# Mutating an antibody Fv against a bacterial ATP-binding protein

The target is a bacterial ATP-binding protein: MSEAGKLYFLCGKMAAGKSTLARELAQRGAAILLVQDEWLEHLFPDDIVDVPAFAKFSARLRAALTDHICTLLSRGTSVVLDFPGNTRTQRAWFRELLKRAKADHELHFIDAPDELCKAQLRDRSRHLAVGTPWTTDAEFDAITKFFQPPTADEGFNVIRCQRAQGAGDDRREGSATRPIQNTDEPV

The starting Fv, numbered sequentially along its heavy (H:) and light (L:) chains, is: VH: EVQLVESGGGLVQPKGSLKLSCAASGFTFSDYFMNWVRQAPGKGLEWVARILIKKNNYATYYADSVKDRFTISRDDSQSMLYLQMNNLKTEDTAMYYCVREKIVRLGSVNYLYFDYWGQGTLVTVSA VL: DIQMTQSTSSLSASLGDRVTISCRASQDIENYLNWYQQKPDGTVKVLIYYTAILLSGVPSRFSGSGSGTDYSLTISNLEQEDIATYFCQQILALPFTFGGGTKLEIK

Predicted starting complex, target first:
């Protein structure tokens, strides 16, 4: 009898280091890495123009990948999902996958202070071409109000990664792949 | 300086037609999604129509109240936005605003608000 | 369609007052909400996006708050130039609906 693969998925504030950890997990676990933002950019490069379009196309992507992910896991192939996992609603899809595939899992929670995440966002902006949009501290704070850390009643196997001030050199965050069709002048 | 100047409003009878124009200046018009918003006398704001840019094949969107009667279009070479209004009804009486859509990036999402509004052009539909 | 309700259509206040304008959505709009100001001359500008982020050049006496279905705009230390009608707008879904407006007058 073959062992089922393991499903890895992540939770952490913007610029906490999720995409770097996802790549590390895939390499160490010999797992297939799936990155939502890369799939959306390749499939829908000009279509995700606003909030309604993002909701529509991200749901289509998840629906299209569900059976494939479950088949990979059932055949003994591990999968890392660099997909949104910061809210209970977002994590519900991961639970659906686990239930269908009867797979083992790890939820990697990168627990980083807000000041570290903001500093990493500002540092990333230094490497962007002039005029490229980036997330301000005010925008970070607004988005972070939706962050829901995992709780015990969700029943996930949580692997906590505590991040300390000044430890971050993570330059990849999955949210940065979509072009902005309208730009403001830099401050 | 961003400017949006509407024209083409006036008095028209029910079932009549009008074409509104909006002259844009002070920005690269072809880079911006554009909208029409209307305000009936003494009433609130109602979104009417939206047009995207060349990259998006000039996709258009309409409020149900105007669908199949109104057509939004643009001429990027002249920096002009248009609203063709057919089969007009008394409830179409309003000030019509030309509106620029601003997109900002919030995490994974392209967020929008209407950052520049024209002064409006008045359309009166009266028997 | 998502309906946006501003239950107070008109509001009078004195200079220096703190004023709160309410906006309710017919469903959870996930903070995808903007606030606009329409001056008596008809000029419209955006004040706030994503519930609470002030546009550049908007006085700090303006603030926005809320979540889910319930949102508000607060003006602290009311000034003469704040005489206007204030509209909320949701952008979670097309059509991008506005509230009915709250007209603010100085006593």
């Amino acid at each position: 009898m073959s062992e089922a693969g393991k499903l890895y998925f992540l939770c952490g504030k913007m610029a906490a280091g999720k995409s770097t950890l996802a790549r590390e997990l895939a390499q160490r676990g010999a797992a297939i890495l799936l990155v939502q933002d890369e799939w959306l950019e390749h499939l829908f490069p000009d279509d995700i123009v606003d909030v309604p379009a993002f909701a529509k196309f991200s749901a289509r992507l998840r629906a299209a990948l569900t059976d494939h992910i479950c088949t990979l896991l059932s055949r003994g192939t591990s999968v890392v999902l660099d997909f949104p996992g910061n809210t209970r609603t977002q994590r519900a899809w991961f639970r659906e996958l686990l239930k269908r595939a009867k797979a083992d899992h790890e939820l990697h929670f990168i627990d980083a202070p807000d000041e570290l995440c903001k500093a990493q966002l500002r540092d990333r902006s230094r490497h962007l071409a002039v005029g490229t949009p980036w997330t301000t501290d005010a925008e970070f704070d607004a988005i972070t109000k939706f962050f829901q850390p995992p709780t015990a009643d969700e029943g996930f196997n949580v692997i906590r990664c505590q991040r300390a001030q000044g430890a971050g050199d993570d330059r990849r965050e999955g949210s940065a792949t979509r072009p902005i069709q309208n730009t403001d002048e830099p401050v | 300086e961003v400017q949006l100047v509407e024209s083409g409003g006036g008095l028209v009878q029910p079932k009549g037609s009008l074409k509104l124009s909006c002259a844009a200046s002070g920005f690269t018009f072809s880079d911006y999604f554009m909208n029409w918003v209307r305000q009936a006398p003494g009433k609130g704001l109602e979104w009417v129509a939206r047009i995207l840019i060349k990259k998006n094949n000039y996709a258009t969107y309409y409020a149900d109240s105007v669908k199949d009667r109104f057509t939004i279009s643009r001429d990027d070479s002249q920096s002009m936005l248009y609203l063709q209004m057919n089969n007009l009804k008394t409830e179409d009486t309003a000030m019509y605003y030309c509106v620029r859509e601003k997109i900002v990036r919030l995490g994974s999402v392209n967020y929008l608000y209407f950052d520049y509004w024209g002064q409006g052009t008045l359309v009166t539909v009266s028997a | 369609d998502i309906q946006m309700t501003q239950s107070t259509s008109s509001l009078s206040a004195s200079l220096g007052d703190r004023v709160t304008i309410s906006c309710r959505a017919s469903q959870d709009i996930e903070n995808y909400l903007n606030w606009y100001q329409q001056k008596p001359d008809g000029t419209v500008k955006v004040l706030i996006y994503y519930t609470a982020i002030l546009l550049s050049g908007v006085p700090s006496r303006f603030s926005g708050s809320g979540s889910g279905t319930d949102y508000s705009l607060t003006i602290s230390n009311l000034e003469q130039e704040d005489i206007a009608t204030y509209f909320c707008q949701q952008i979670l879904a097309l059509p991008f609906t506005f509230g009915g407006g709250t007209k603010l007058e100085i006593k």

Every structure and outcome here comes from a computer prediction, and none has been measured in an experiment.

## Design 1: H:G107H

H:G107, in CDR-H3, only grazes target M14, T135 and I143. With histidine in its place, the design is less likely to bind, by the model, so the starting Fv remains the template.

The histidine rests against M14 and I143, but elsewhere H:L52 loses contact with target V49. Glycine's small size and flexible backbone may help this loop settle without disturbing the rest of the interface.

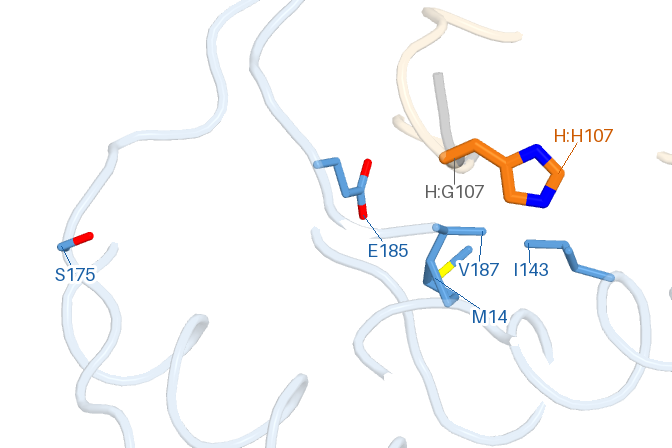
H:G107H, with the old residue in gray, the new one in orange and target M14, I143, S175, E185 and V187 in blue. In every panel, a dashed line is a polar contact in that particular model; the text goes by what most predictions agree on, which may be fewer bonds.

## Design 2: H:F33Y + H:L112P

H:F33 in CDR-H1 lies against target V49, while H:L112 in CDR-H3 just reaches target D50. The modelled interaction gets stronger, and this design becomes the template.

Tyrosine keeps the V49 contact, and proline sits more closely against D50 than leucine does. Proline restricts the backbone and may hold CDR-H3 in a suitable shape, though neither mutation is tested alone.

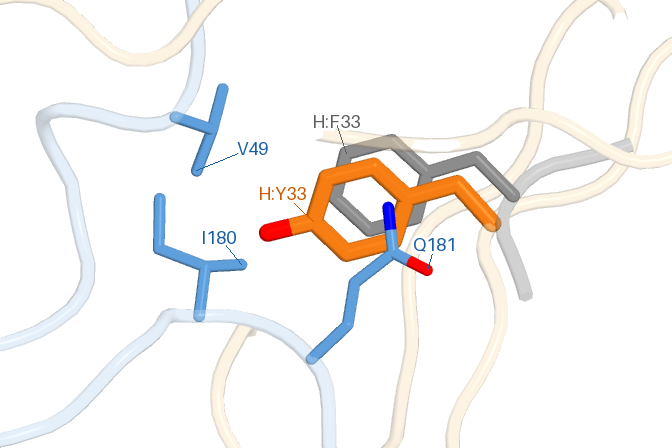
H:F33Y with target V49, I180 and Q181.

## Design 3: H:L52M + H:R105P

H:L52 in CDR-H2 contacts target V49, and H:R105 in CDR-H3 contacts target A176. The pair weakens the modelled interaction and is dropped.

The Fv shifts, with proline meeting target M14 and methionine only skimming I48 and V49. H:Y33 loses V49, and H:R50 trades its salt bridge to target D50 for a hydrogen bond to the V49 backbone. A looser hold on this target loop is a plausible cause, and either mutation could be responsible.

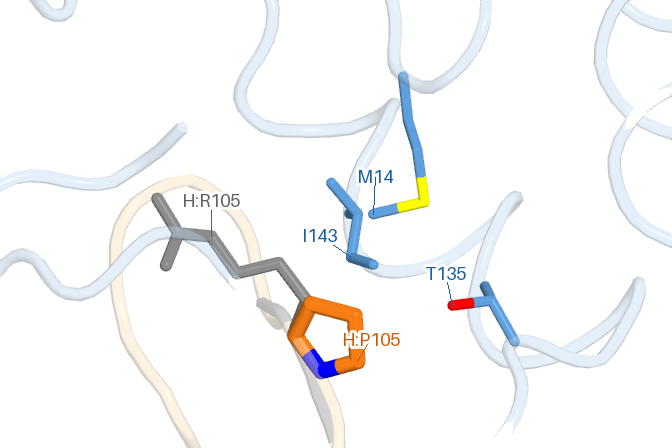
H:R105P with target M14, T135 and I143, the old binder superimposed on the new pose.

## Design 4: H:R105L

H:R105, which lies against target A176, now changes alone. By the model, binding becomes less likely, and the template keeps its arginine.

Leucine contacts target T177 instead, the Fv moves, and H:S108 comes away from target F54. In this template, position 105 may influence how the whole of CDR-H3 is seated.

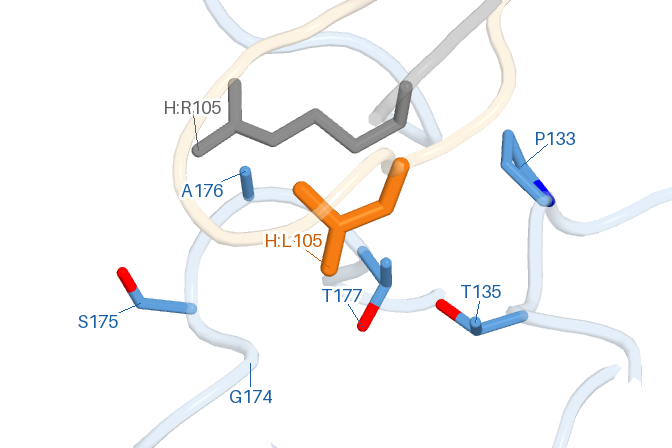
H:R105L with target P133, T135, G174, S175, A176 and T177.

## Design 5: H:G26A

H:G26 in CDR-H1 has no consistent contact with the target. The modelled interaction is essentially unchanged, so the template stays.

Alanine finds no partner either. Its added methyl group appears to be too far from the target to matter.

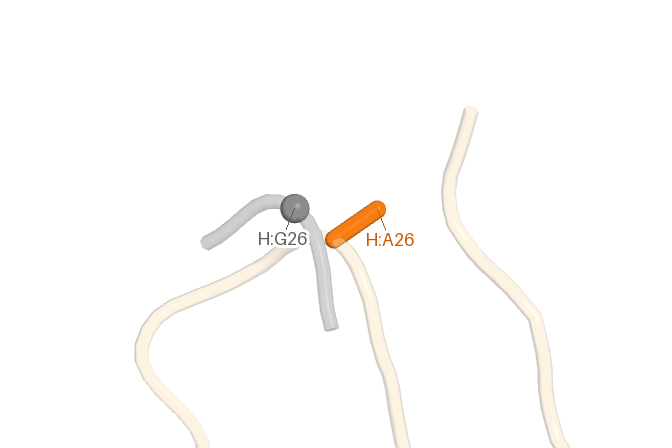
H:G26A, with no target residue near enough to draw.

## Design 6: H:Y33F + L:A52I

H:Y33, against target V49, reverts to phenylalanine, while L:A52 in CDR-L2, which has no stable target contact, grows to isoleucine. The model finds this design more likely to bind. It becomes the template, carrying H:L112P + L:A52I.

Phenylalanine still contacts V49, and isoleucine reaches A142, K145 and F146 on a target helix. The Fv shifts, bringing H:R105 against target P133 and W134 and placing H:E101 near the similarly charged target D50. H:N56 and H:N110 lose hydrogen bonds to the target backbone at D46 and I48, and H:S108 leaves F54. New hydrophobic packing on the helix may outweigh these costs, but its effect cannot be separated from the reversion.

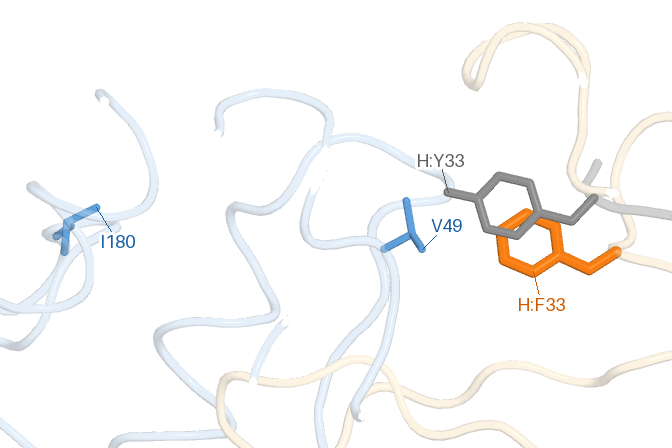
H:Y33F with target V49 and I180.

## Design 7: L:I53L

L:I53 in CDR-L2 rests on target E139 and A142. The leucine version is about as likely to bind, by the model, and is not adopted.

Leucine keeps those contacts and adds target A138, while neighboring L:I52 loses K145. The two isomers seem to cover the helix about equally well.

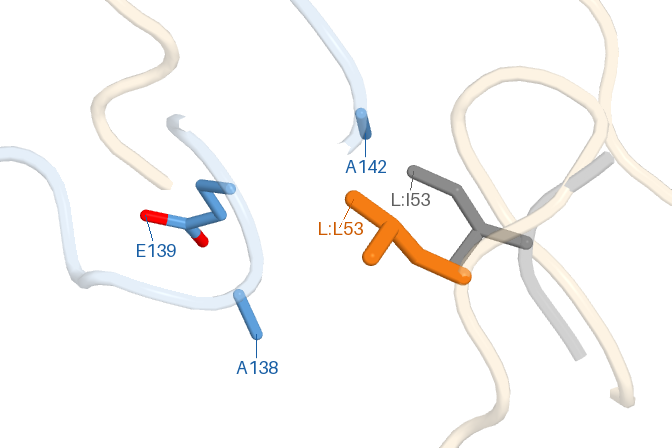
L:I53L with target A138, E139 and A142.

## Design 8: H:R105W + L:L92Y

H:R105 lies against target P133 and W134, and its backbone hydrogen-bonds to T135. L:L92 in CDR-L3 lightly brushes target V51, P52 and A55. The modelled interaction gets weaker, and neither mutation is kept.

The Fv binds in a different pose. Tryptophan contacts target M14 and A176, while tyrosine meets V51 and P52 and forms a main-chain hydrogen bond with V51. The bulk of one or both rings may be incompatible with the template's arrangement. New local contacts can accompany a poorer overall prediction.

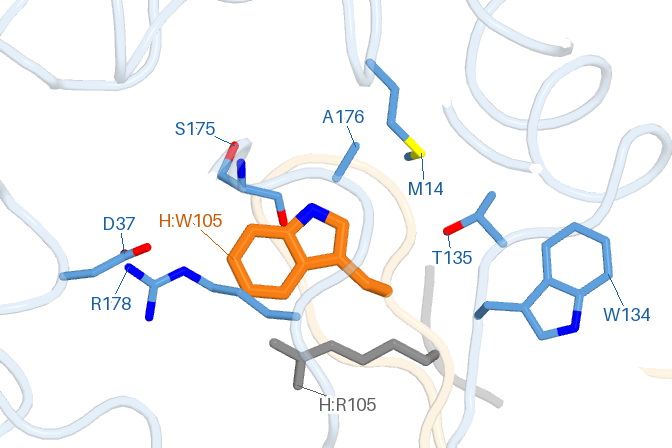
H:R105W with target M14, D37, W134, T135, S175, A176 and R178.

## Design 9: H:E101T

H:E101 in CDR-H3 sits near target D50, and both are negatively charged. With threonine, the design is more likely to bind, by the model, and the mutation joins the template.

Threonine makes no lasting target contact, but H:N110 and H:P112 now close against D50. The likely explanation is that removing charge repulsion lets the loop approach. A mutation can thus help without making a contact of its own.

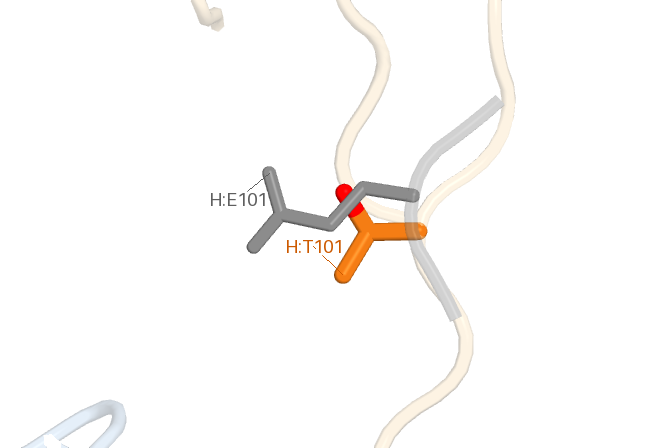
H:E101T, with no target residue close enough to show.

## Design 10: H:D31W

H:D31 in CDR-H1 has no regular partner on the target. The modelled interaction holds about level, and the template is retained.

The Fv shifts, and tryptophan meets target Q181 and T183. H:Y32 and H:I103 reach target N182, and H:F33 reaches I180. All these partners lie near the end of the target sequence, which may be too mobile to offer much support.

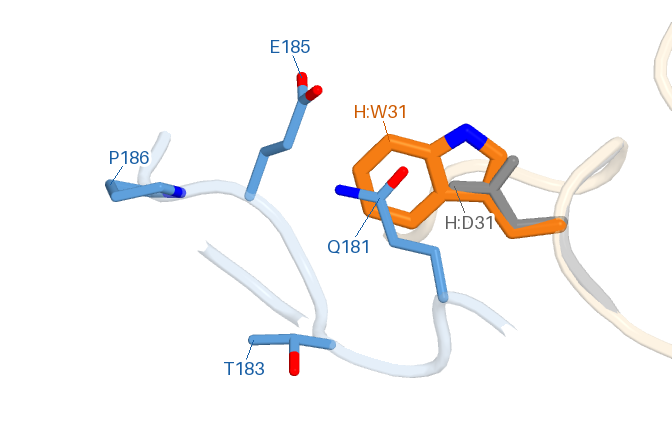
H:D31W with target Q181, T183, E185 and P186.

## Design 11: H:K55Y + L:Y32L

H:K55 in CDR-H2 forms a salt bridge with target D46 in the starting Fv but has no persistent contact in this template. L:Y32 in CDR-L1 touches target V51. The predicted likelihood of binding hardly moves, so both mutations are left behind.

H:Y55 only grazes D46, and L:L32 preserves the V51 contact. That valine seems to accept either an aliphatic or an aromatic neighbor.

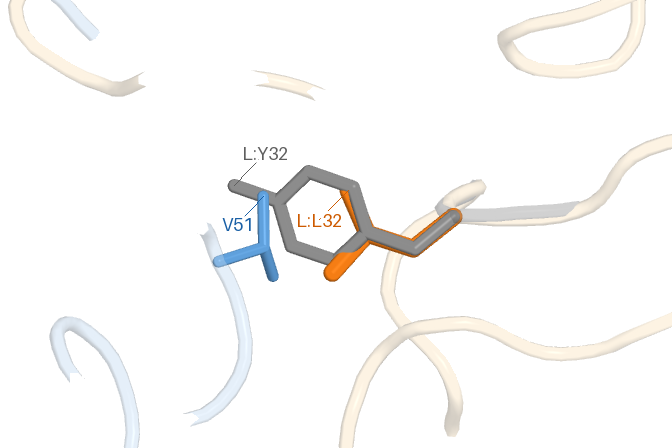
L:Y32L with target V51.

## Design 12: H:R105L + L:N31A

H:R105 engages target P133, W134 and T135, while L:N31 in CDR-L1 leans on target F146. The modelled interaction stays much the same, as does the choice of template.

Leucine preserves the arginine's contacts, including the backbone hydrogen bond, and alanine still reaches F146. H:R105L is unfavorable in design 4, but position 105 now has different surroundings. That may explain the contrast, although compensation by L:N31A is also possible.

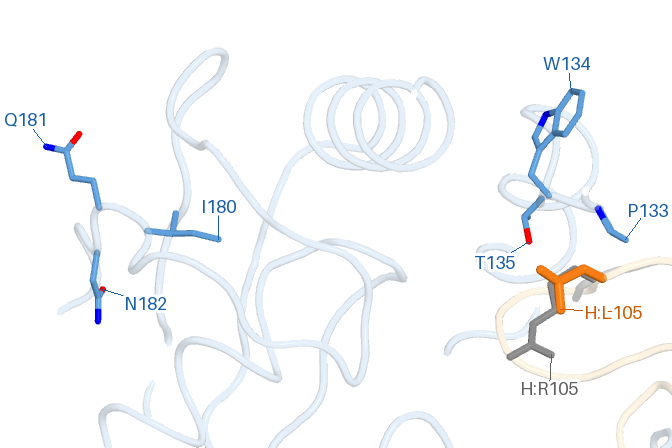
H:R105L with target P133, W134, T135, I180, Q181 and N182.

## Design 13: H:R105K

Lysine replaces H:R105 beside target P133, W134 and T135, conserving the positive charge. By the model, binding is about equally likely, and arginine stays.

Lysine reproduces the packing and the backbone hydrogen bond. Together with design 12, this suggests that an aliphatic stretch and a well-placed backbone matter more here than arginine's guanidinium group.

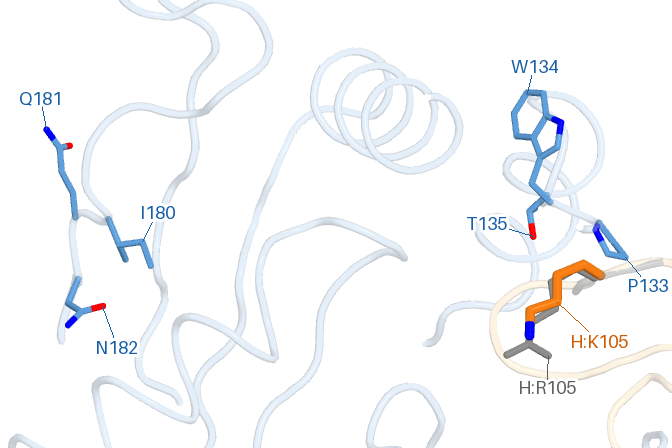
H:R105K with target P133, W134, T135, I180, Q181 and N182.

## Design 14: H:K55N

H:K55, without a stable target partner, becomes asparagine. The modelled interaction shows no appreciable change, and the template stands.

Asparagine also stays clear of the target. As in design 11, the positive charge appears dispensable in this pose.

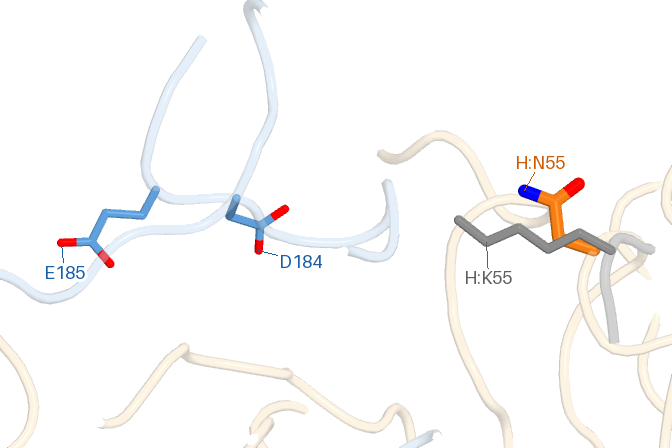
H:K55N with target D184 and E185.

## The final design

Design 9 is the best overall, carrying H:E101T + H:L112P + L:A52I. By the model, it is far more likely to bind than the starting Fv, and its interface is predicted with confidence.

Its sequence is: VH: EVQLVESGGGLVQPKGSLKLSCAASGFTFSDYFMNWVRQAPGKGLEWVARILIKKNNYATYYADSVKDRFTISRDDSQSMLYLQMNNLKTEDTAMYYCVRTKIVRLGSVNYPYFDYWGQGTLVTVSA VL: DIQMTQSTSSLSASLGDRVTISCRASQDIENYLNWYQQKPDGTVKVLIYYTIILLSGVPSRFSGSGSGTDYSLTISNLEQEDIATYFCQQILALPFTFGGGTKLEIK

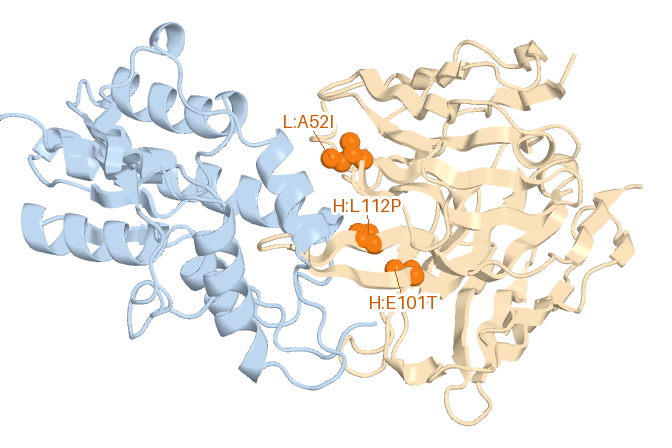
The final complex, with the target in pale blue, the binder in pale orange and side chains that differ from the start as orange spheres.

## What this target wants from a binder

The predictions favor a binder that covers two main patches. On the target stretch from V49 to F54, hydrophobic side chains do much of the work: H:F33 and H:L52 cover V49, H:V109 meets V51 and F54, L:Y32 and L:I91 meet V51, and L:L94 and L:F96 meet P52. Target D50 is best served by a salt bridge from H:R50, a neutral residue at H:101 and close packing from H:P112. H:N110 adds hydrogen bonds to the neighboring target backbone.

On the target helix from E139 to F146, the predictions favor aliphatic and aromatic side chains at H:L106, L:Y50, L:I52 and L:I53, with a hydrogen bond from L:Y49 to E139. At the nearby target loop, P133 to T135, they favor glycine over histidine at H:107 and accept arginine, lysine or probably leucine at H:105.

They argue against negative charge near target D50, and against the combinations with proline or tryptophan at H:105 that move the Fv. Extra contacts with the target's tail, and the substitutions tried at H:26 and H:55, bring no predicted gain.